# A minibinder against a class I SAM-dependent methyltransferase

## The starting design and how it sits

The starting design is a 73-residue minibinder that lays a four-stranded sheet against a class I SAM-dependent methyltransferase from Actinomycetes. All structures and binding outcomes here are computed, and none has been measured.

Target sequence, possibly one domain of the protein: MSGTHGLEGPVEPASPDPGYFDESYYETNGQLGDRPALRFYVRLVQRYGAAGPYFDFGCGTGHLLRRLSVLGPASGFEISEFSAARARETAPGCTVATSMDDIPDNSIRTLTAVHVVEHVDDATADRIIEVWRRALLPGGRLLVVTPDLGGRAHKMLGESWDGFSDPTHINLKSHGQWRRFFADRGLEVVVEGSDGMWNPPYADGARMWEGARFSVPAFVQFLAGRLLVPPGSGESSIFVLESR

Starting binder: MTEVEREILELAREIAGSSNTILSMRVVLLGSRYYARAKLRDRRGRRSMLALVLVKDKRGRVQVEMHNPGDLD

The predicted pose of the binder on its target:
């Protein structure tokens, strides 16, 4: 439970206690193990990234990191000591840092940050982006995935929207707000889209099967391994960014 | 409404300012931190969200550790 506040004191970055991101958190949020979305993200990295070396920022228990390591040299960062230890088991041979200070400058061509920025305030996100920009090689690219507050899933589900299910989602923005946030900080969009409506049902009662059809575009793009669903049309925003 | 929730609501009202009305608030305690989401409406009827993270200090008083606004449109 104590995480960074047990070790670092009360004036640290405004984010959830790292100890909160334990096995129970990942199991509850369906992220303890490998999942289909990770295969999709790897295909996006292959299609839109800048090749290796690869880096998974906020690698959790290491399943995306492991998949990236099949493509080439890969490393990760995870602030939770528990999660980082599990990531080293999941992705043996990958370095997993637990401090942003340990991420080398000019060392990464393709960086992934999947479900990271919604967990920190804007000031901490500023610091994170500074780390990303100094760690990326010229021409390096980032894949960022984060819930879309203005997305179709939220508009259809309201308070039942999956983006609200994790109370530690303290920084929710619409796709356009995130795009402006990144652009103001020197990260320009190369390709953008959405994960689509992947979590049916999107209708209640007698209309439940009708709601499942909203997931067809997400399924099609998953099979195609490319971004086909436009921004605003799903659960999460997906950005491929380049440092200016 | 519990005393902690009332205290959090007062802090949320201070942060939201006089131009916003709090429509609702949800609070969850996770570990040592309270996580609150408040729905707001401004004088023009536009809706937004305020997310807060709060902790108790040594005297048991609730303090805001951080907050983020978001548009609901």
């Amino acid at each position: 439970m104590s995480g960074t506040h047990g070790l670092e004191g009360p004036v640290e970055p405004a984010s959830p206690d790292p100890g909160y991101f334990d096995e129970s958190y990942y199991e509850t949020n369906g992220q303890l193990g490998d999942r289909p979305a990770l295969r999709f993200y790897v295909r996006l990295v292959q299609r839109y990234g800048a090749a290796g070396p690869y880096f998974d920022f906020g690698c959790g228990t290491g399943h995306l990191l492991r998949r990236l390591s099949v493509l080439g040299p890969a490393s990760g960062f995870e602030i939770s000591e528990f999660s980082a230890a599990r990531a080293r088991e999941t992705a043996p041979g990958c370095t997993v840092a637990t401090s942003m200070d340990d991420i080398p400058d000019n060392s990464i061509r393709t960086l992934t940050a999947v479900h990271v920025v919604e967990h920190v305030d804007d000031a901490t996100a500023d610091r994170i982006i500074e780390v990303w920009r100094r760690a990326l090689l010229p021409g390096g690219r980032l894949l960022v995935v984060t819930p879309d507050l203005g997305g179709r899933a939220h508009k259809m589900l309201g308070e039942s929207w999956d983006g609200f299910s994790d109370p530690t989602h303290i920084n929710l923005k619409s796709h356009g707000q995130w795009r402006r946030f990144f652009a103001d900080r020197g990260l320009e969009v190369v390709v953008e889209g959405s994960d689509g409506m992947w979590n049916p049902p999107y209708a209640d009662g007698a209309r439940m099967w009708e709601g499942a059809r909203f997931s067809v575009p997400a399924f099609v793009q998953f099979l195609a391994g490319r971004l086909l669903v436009p921004p605003g049309s799903g659960e999460s925003s997906i950005f491929v960014l380049e440092s200016r | 409404m519990t005393e902690v929730e009332r205290e959090i609501l007062e802090l949320a009202r201070e942060i939201a300012g006089s131009s916003n009305t709090i429509l609702s608030m949800r609070v969850v305690l996770l570990g040592s931190r309270y996580y609150a989401r408040a729905k707001l409406r401004d004088r023009r009827g536009r809706r937004s969200m305020l997310a807060l993270v709060l902790v108790k200090d040594k005297r048991g008083r609730v303090q805001v550790e951080m907050h983020n606004p978001g548009d609901l449109d």

Much of the sheet covers the target loop running from Asp166 to Leu172. The binder's Val28, Leu30 and Tyr35 rest on target Pro167, while its Tyr35, Ala51, Val53 and Met66 surround target Ile170. Binder Arg37 hydrogen bonds to the target backbone at Phe164, Asp166 and His169, and binder Asn68 to the backbone of target Ile170. The binder's Arg26 and Lys39 form salt bridges with target Glu159.

Each round makes one swap in the best design so far and is compared with that design.

## The binder's loop, helix and strand 4

Round 1 changes lysine 58 to arginine, and the variant scores level with the start. Neither side chain makes steady contact with the target from this binder loop, and the positive charge is preserved. The pose shifts, but the starting design stays in place.

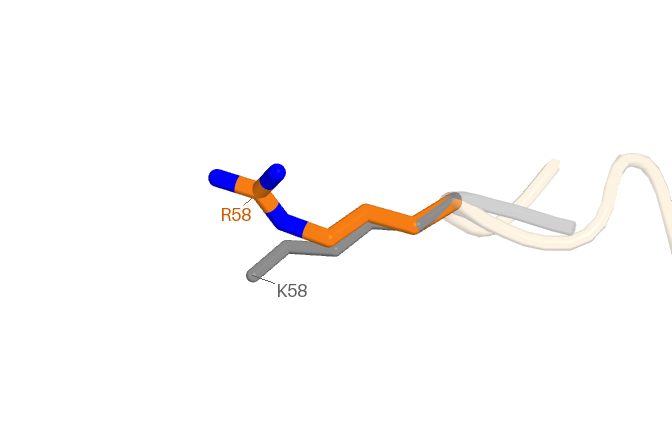
Lysine 58 (gray, the old side chain) to arginine (orange, the new one), with no target residue (blue in these close-ups) near enough to draw. Dashes in these pictures mark polar contacts in a single prediction; the discussion ignores those that don't recur across predictions.

Round 2 swaps glutamate 7 to glutamine, with no real change in predicted binding. This position in the binder's helix has no lasting target contact before or after, so the lost charge probably had no partner there. The swap is not kept.

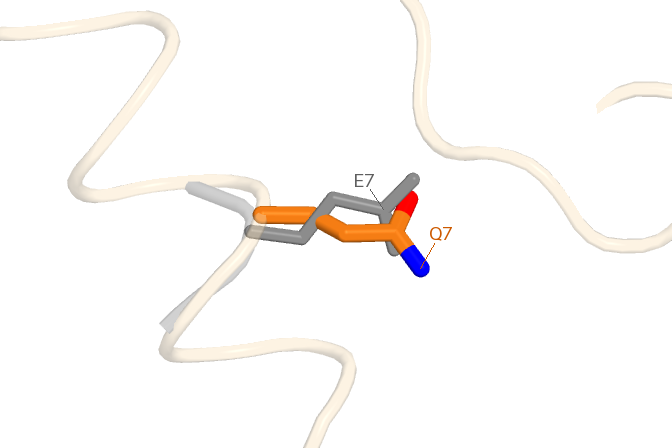
Glutamate 7 to glutamine, with no target residue close enough to show.

Round 3 takes glycine 70 to methionine, and the modelled interaction gets much stronger. On strand 4, the glycine only grazes target Leu149 and Leu172, whereas methionine lies against target Ile170, Asn171 and Leu172. A nonpolar side chain plausibly covers surface that glycine leaves open. The pose also adjusts, and binder Asn68 trades its hydrogen bond to the target's Ile170 backbone for bonds to Asn171 and the Asp122 backbone, which may contribute. This becomes the best design so far.

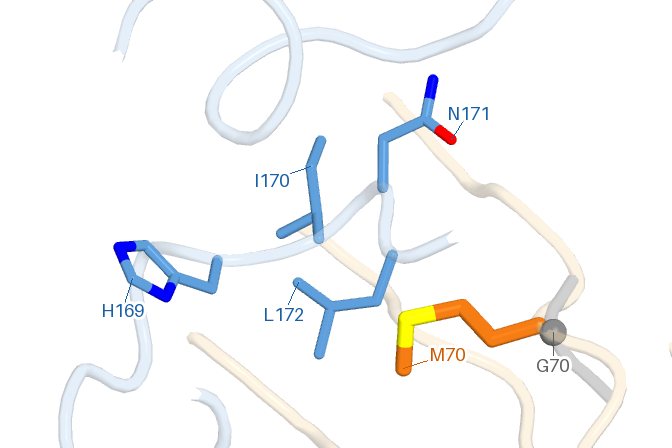
Glycine 70 to methionine, beside target His169, Ile170, Asn171 and Leu172.

Round 4 tries lysine 58 to arginine again, now alongside Met70, and predicted binding holds steady. The loop position still has no consistent target partner. Binder Met70 slips off target Ile170 as the pose moves, at no evident cost, and Lys58 stays.

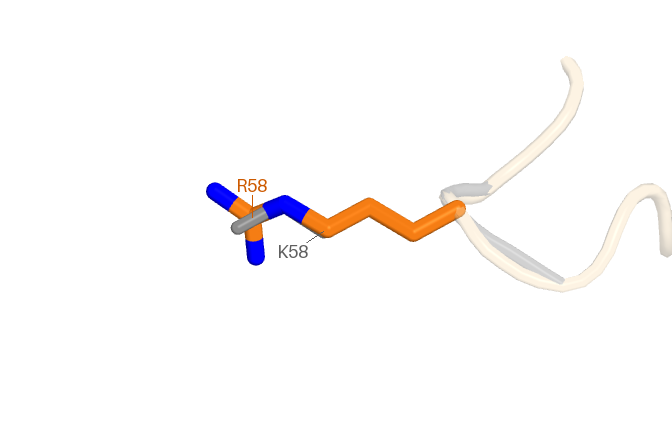
Lysine 58 to arginine in the Met70 design, with no target residue in drawing range.

## Strands 1 and 2

In round 5, serine 24 to glutamate scores about the same as the best design so far. The serine, on strand 1, rests against target Glu8, while the new glutamate holds no steady contact. Like charges might keep the two apart, but the original contact seems to be worth little. The serine remains.

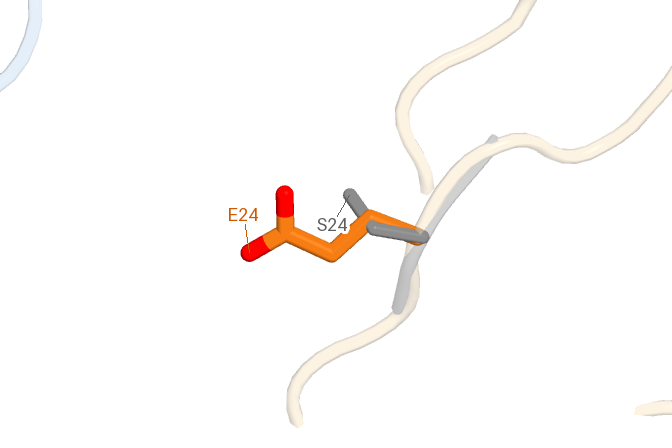
Serine 24 to glutamate, with no target residue near enough to appear.

Round 6 changes arginine 26 to asparagine and leaves the modelled interaction essentially unchanged. In the Met70 design, this strand 1 arginine lies against target His5 and Gly6, and the shorter asparagine merely brushes target Ser2 and Thr4. These contacts with the target's N-terminal stretch appear dispensable. The swap is set aside.

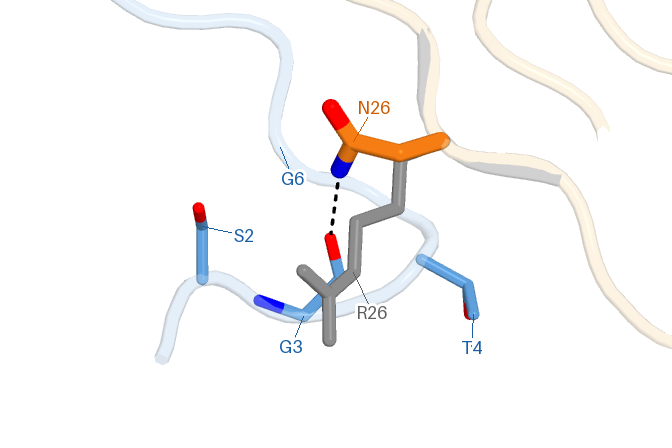
Arginine 26 to asparagine, near target Ser2, Gly3, Thr4 and Gly6.

Round 7 swaps arginine 37 to phenylalanine, and the variant is predicted to bind far more weakly. From strand 2, the arginine hydrogen bonds to the target backbone at Phe164, Asp166 and His169 and also leans on Phe164. Its guanidinium group is well suited to donating to several backbone carbonyls at once. Phenylalanine settles against target Pro167 and Ile170 but has no side-chain donor, and that packing apparently cannot replace the bonds. Binder Met49 also loses target Phe164, and Met70 loses target Ile170. The arginine is retained.

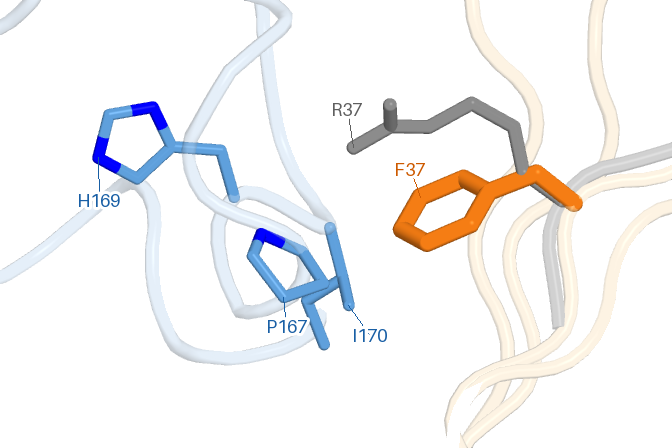
Arginine 37 to phenylalanine, with target Pro167, His169 and Ile170.

With arginine 37 to proline in round 8, the design scores far below the best so far. The model cannot place this variant on the target with confidence, so no new contacts can be described. Proline lacks arginine's donors and also fits poorly in most strands, and either could contribute. It is discarded.

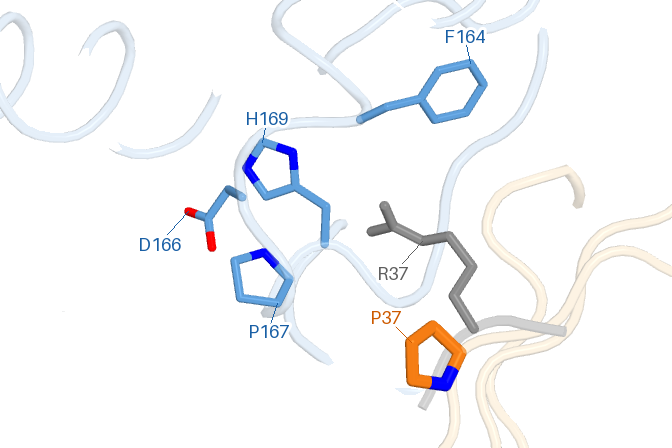
Arginine 37 to proline, laid onto the earlier design's pose beside target Phe164, Asp166, Pro167 and His169.

## The helix and strand 1

Round 9, glutamate 5 to glutamine, makes no appreciable difference to predicted binding. The glutamate in the binder's helix only skims target His5, and the glutamine has no steady partner. So faint a contact probably offers little to lose, and the swap is not adopted.

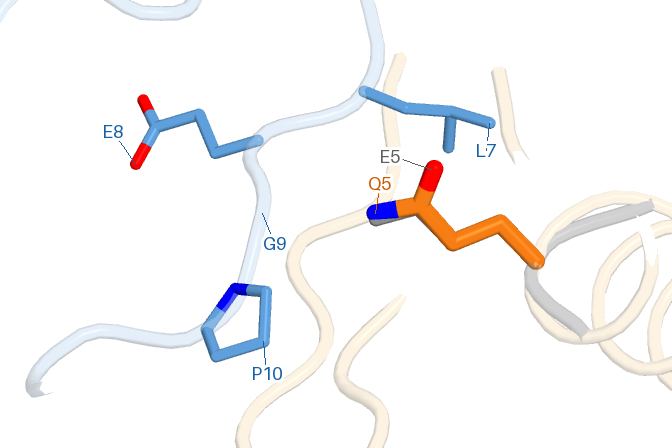
Glutamate 5 to glutamine, near target Leu7, Glu8, Gly9 and Pro10.

Round 10 changes arginine 26 to serine, and the variant scores on a par with the best design so far. Serine gives up the contacts with target His5 and Gly6 and finds no replacement. Together with the asparagine result, this suggests that the position needs neither length nor charge. Arg26 stays.

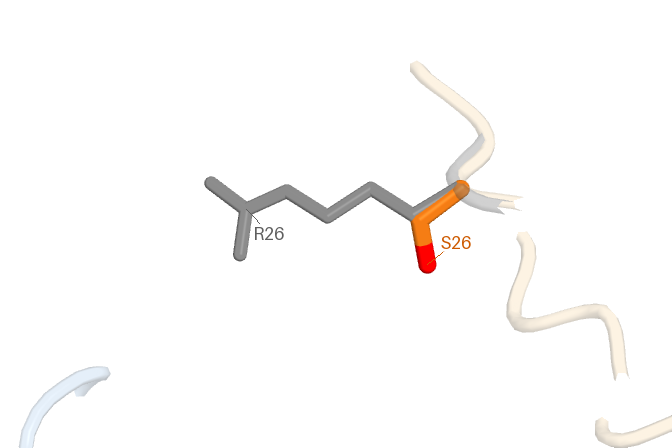
Arginine 26 to serine, with no target residue close enough to draw.

When round 11 swaps leucine 23 to glutamate, the modelled interaction is neither stronger nor weaker. The leucine on strand 1 has only glancing contact with target Leu7 and Glu8, and glutamate has none that persists. The position seems too peripheral for a charge to matter, and the leucine is left in place.

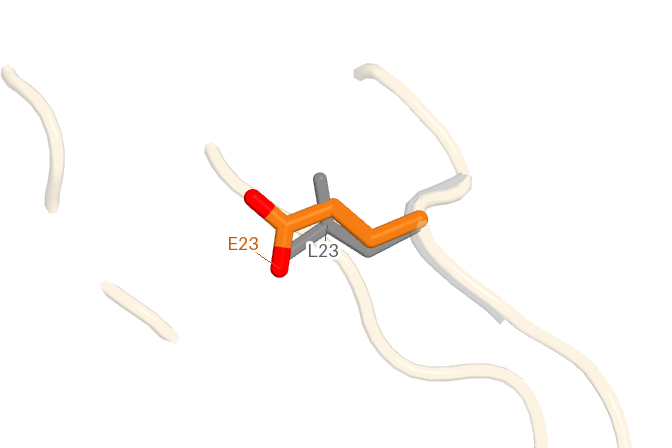
Leucine 23 to glutamate, with no target residue within drawing distance.

Round 12 takes valine 28 to glutamine, and the variant is predicted to bind about as tightly. Valine touches target Gly3 and Pro167 from strand 1. Glutamine keeps the Pro167 contact, perhaps through the nonpolar part of its side chain. In the shifted pose, binder Arg33 reaches target Tyr20 and binder Met70 leaves target Ile170. The Met70 design remains the best so far.

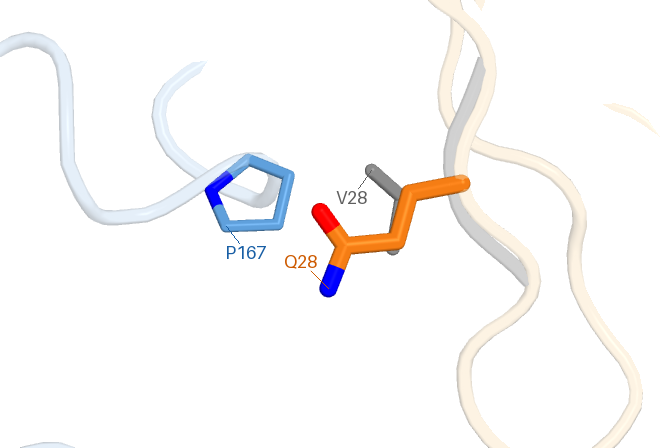
Valine 28 to glutamine, against target Pro167.

## Strands 4 and 2

Round 13 swaps methionine 70 to isoleucine, and the variant scores above the best design so far. Methionine contacts target Ile170, Asn171 and Leu172, while isoleucine sits against the two target leucines, Leu149 and Leu172. Its compact, branched side chain may match that nonpolar pair better, and it generally suits a strand. Binder Asn68 also gains a hydrogen bond to target Asp122, although it no longer packs against target Asn171, and binder Leu30 comes off target Pro167. The Ile70 design is carried forward.

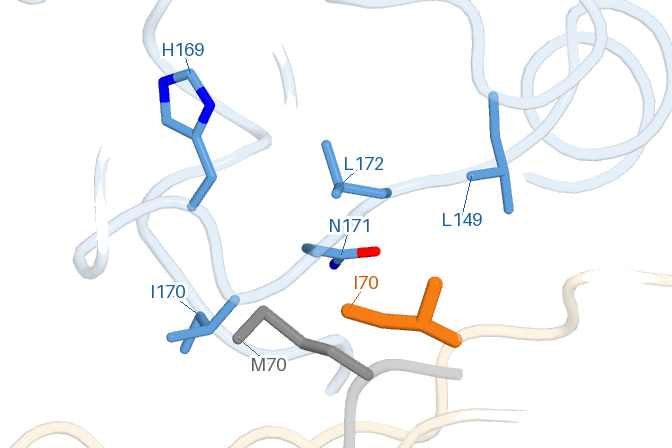
Methionine 70 to isoleucine, among target Leu149, His169, Ile170, Asn171 and Leu172.

In round 14, arginine 33 to glycine makes the modelled interaction much weaker. Neither residue has a steady target contact in these designs, so direct contacts do not explain the drop. Glycine may loosen strand 2, an idea consistent with the shifted pose and the loss of binder Asn68's new hydrogen bond to target Asp122. The swap is dropped.

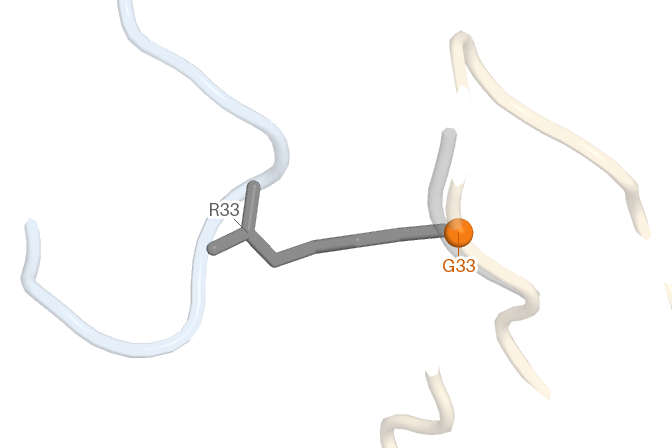
Arginine 33 to glycine, with no target residue near enough to show.

Round 15 changes glutamate 65 to proline, and the result scores level with the Ile70 design. The glutamate on strand 4 just grazes target Asp121, whereas the proline lies against target Tyr20 in a different overall pose. Because the binder sits differently, the tie is weak evidence that the original interface tolerates proline here. Glu65 is kept.

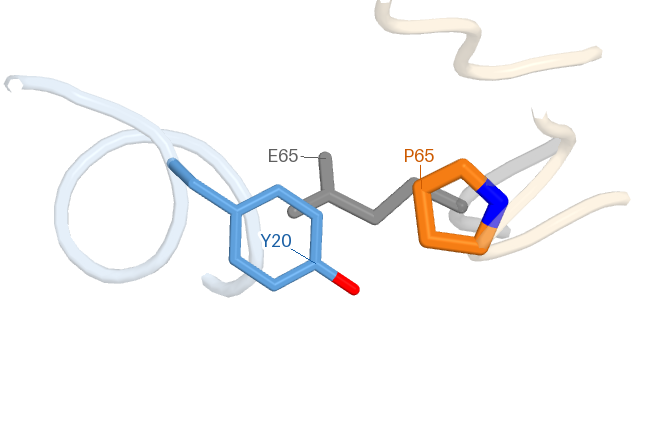
Glutamate 65 to proline, beside target Tyr20.

Round 16 swaps tyrosine 34 to aspartate, and the variant is predicted to bind more weakly. The tyrosine makes only light contact with target Val11, and aspartate has no steady partner. That seems too little to explain the outcome. Aspartate is a poor strand former and may disturb strand 2 and its neighbours: as the pose moves, binder Met66 loses target Val120 and binder Asn68 loses a hydrogen bond to target Asp122. The tyrosine stays.

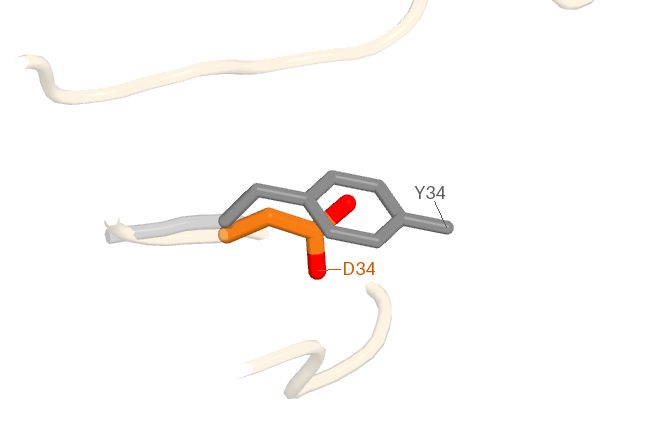
Tyrosine 34 to aspartate, with no target residue close enough to appear.

## The face over the target's Pro167 loop

Round 17 changes valine 28 to leucine, with predicted binding much as before. Both side chains rest on target Pro167, as glutamine did, so this spot seems to accept several shapes. Binder Arg37 stops packing against target Phe164 but keeps its backbone hydrogen bonds. The swap is not carried forward.

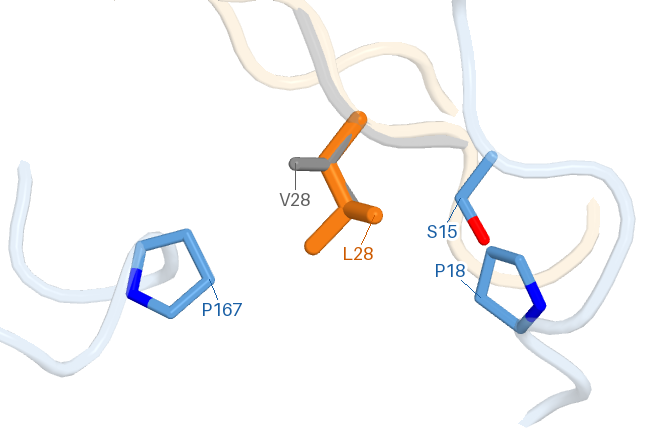
Valine 28 to leucine, near target Ser15, Pro18 and Pro167.

Round 18 takes arginine 37 to serine, and the modelled interaction gets far weaker. Serine makes no steady contact and is presumably too short to reach the target backbone at Phe164, Asp166 and His169. Binder Asn68 loses a hydrogen bond to target Asp122 and regains the one to the target's Ile170 backbone. Aromatic, cyclic and small polar replacements all fare much worse, which points to arginine's combination of reach and donors. The swap is rejected.

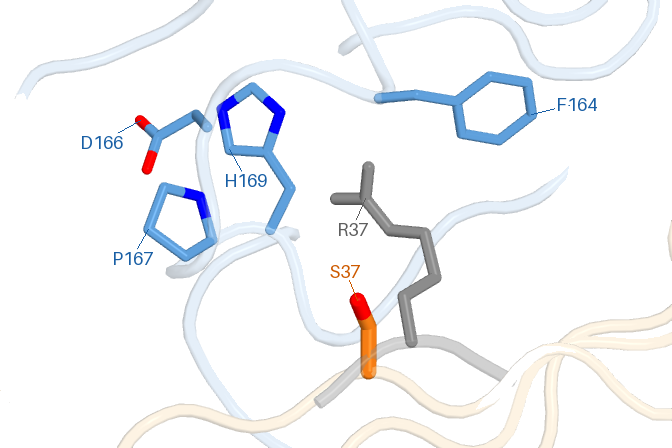
Arginine 37 to serine, with target Phe164, Asp166, Pro167 and His169.

## The whole interface

The best design overall comes from round 13. It differs from the start only by glycine 70 to isoleucine, scores far above it and has a confidently predicted interface.

Final binder: MTEVEREILELAREIAGSSNTILSMRVVLLGSRYYARAKLRDRRGRRSMLALVLVKDKRGRVQVEMHNPIDLD

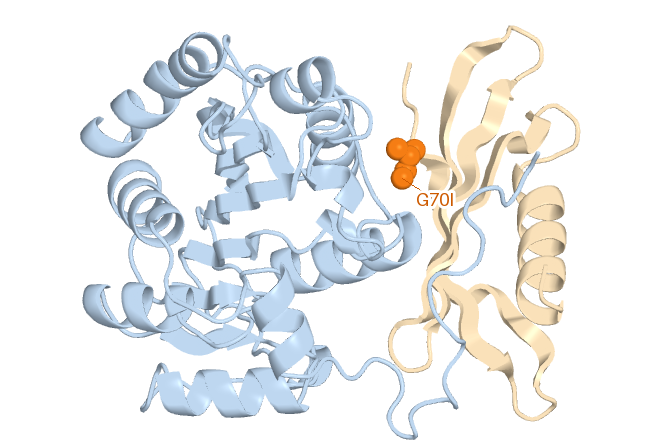
The whole final complex, with the target in pale blue, the binder in pale orange and the side chain that differs from the start as orange spheres.

The predictions favor arginine at binder position 37, hydrogen bonding to the target backbone at Phe164, Asp166 and His169. They also favor a nonpolar side chain at binder position 70, where isoleucine against target Leu149 and Leu172 does best of those tried, followed by methionine.

Around these, binder Tyr35 covers target Pro167 and Thr168, binder Ala51, Val53 and Met66 enclose target Ile170, and binder Met49 meets target Phe164. Binder Asn68 hydrogen bonds to target Asp122 and Asn171, and binder Lys39 pairs with target Glu159. None of these is swapped, so their nonpolar, polar and charged roles are inferred from the modelled structure alone.

Binder position 28 accepts valine, leucine or glutamine over target Pro167, and positions 5, 7, 23, 24, 26 and 58 are indifferent to the swaps tried. The predictions argue against replacing binder Arg37, leaving glycine at 70, or placing glycine at 33 or aspartate at 34, where strand 2 appears to matter even with little direct contact.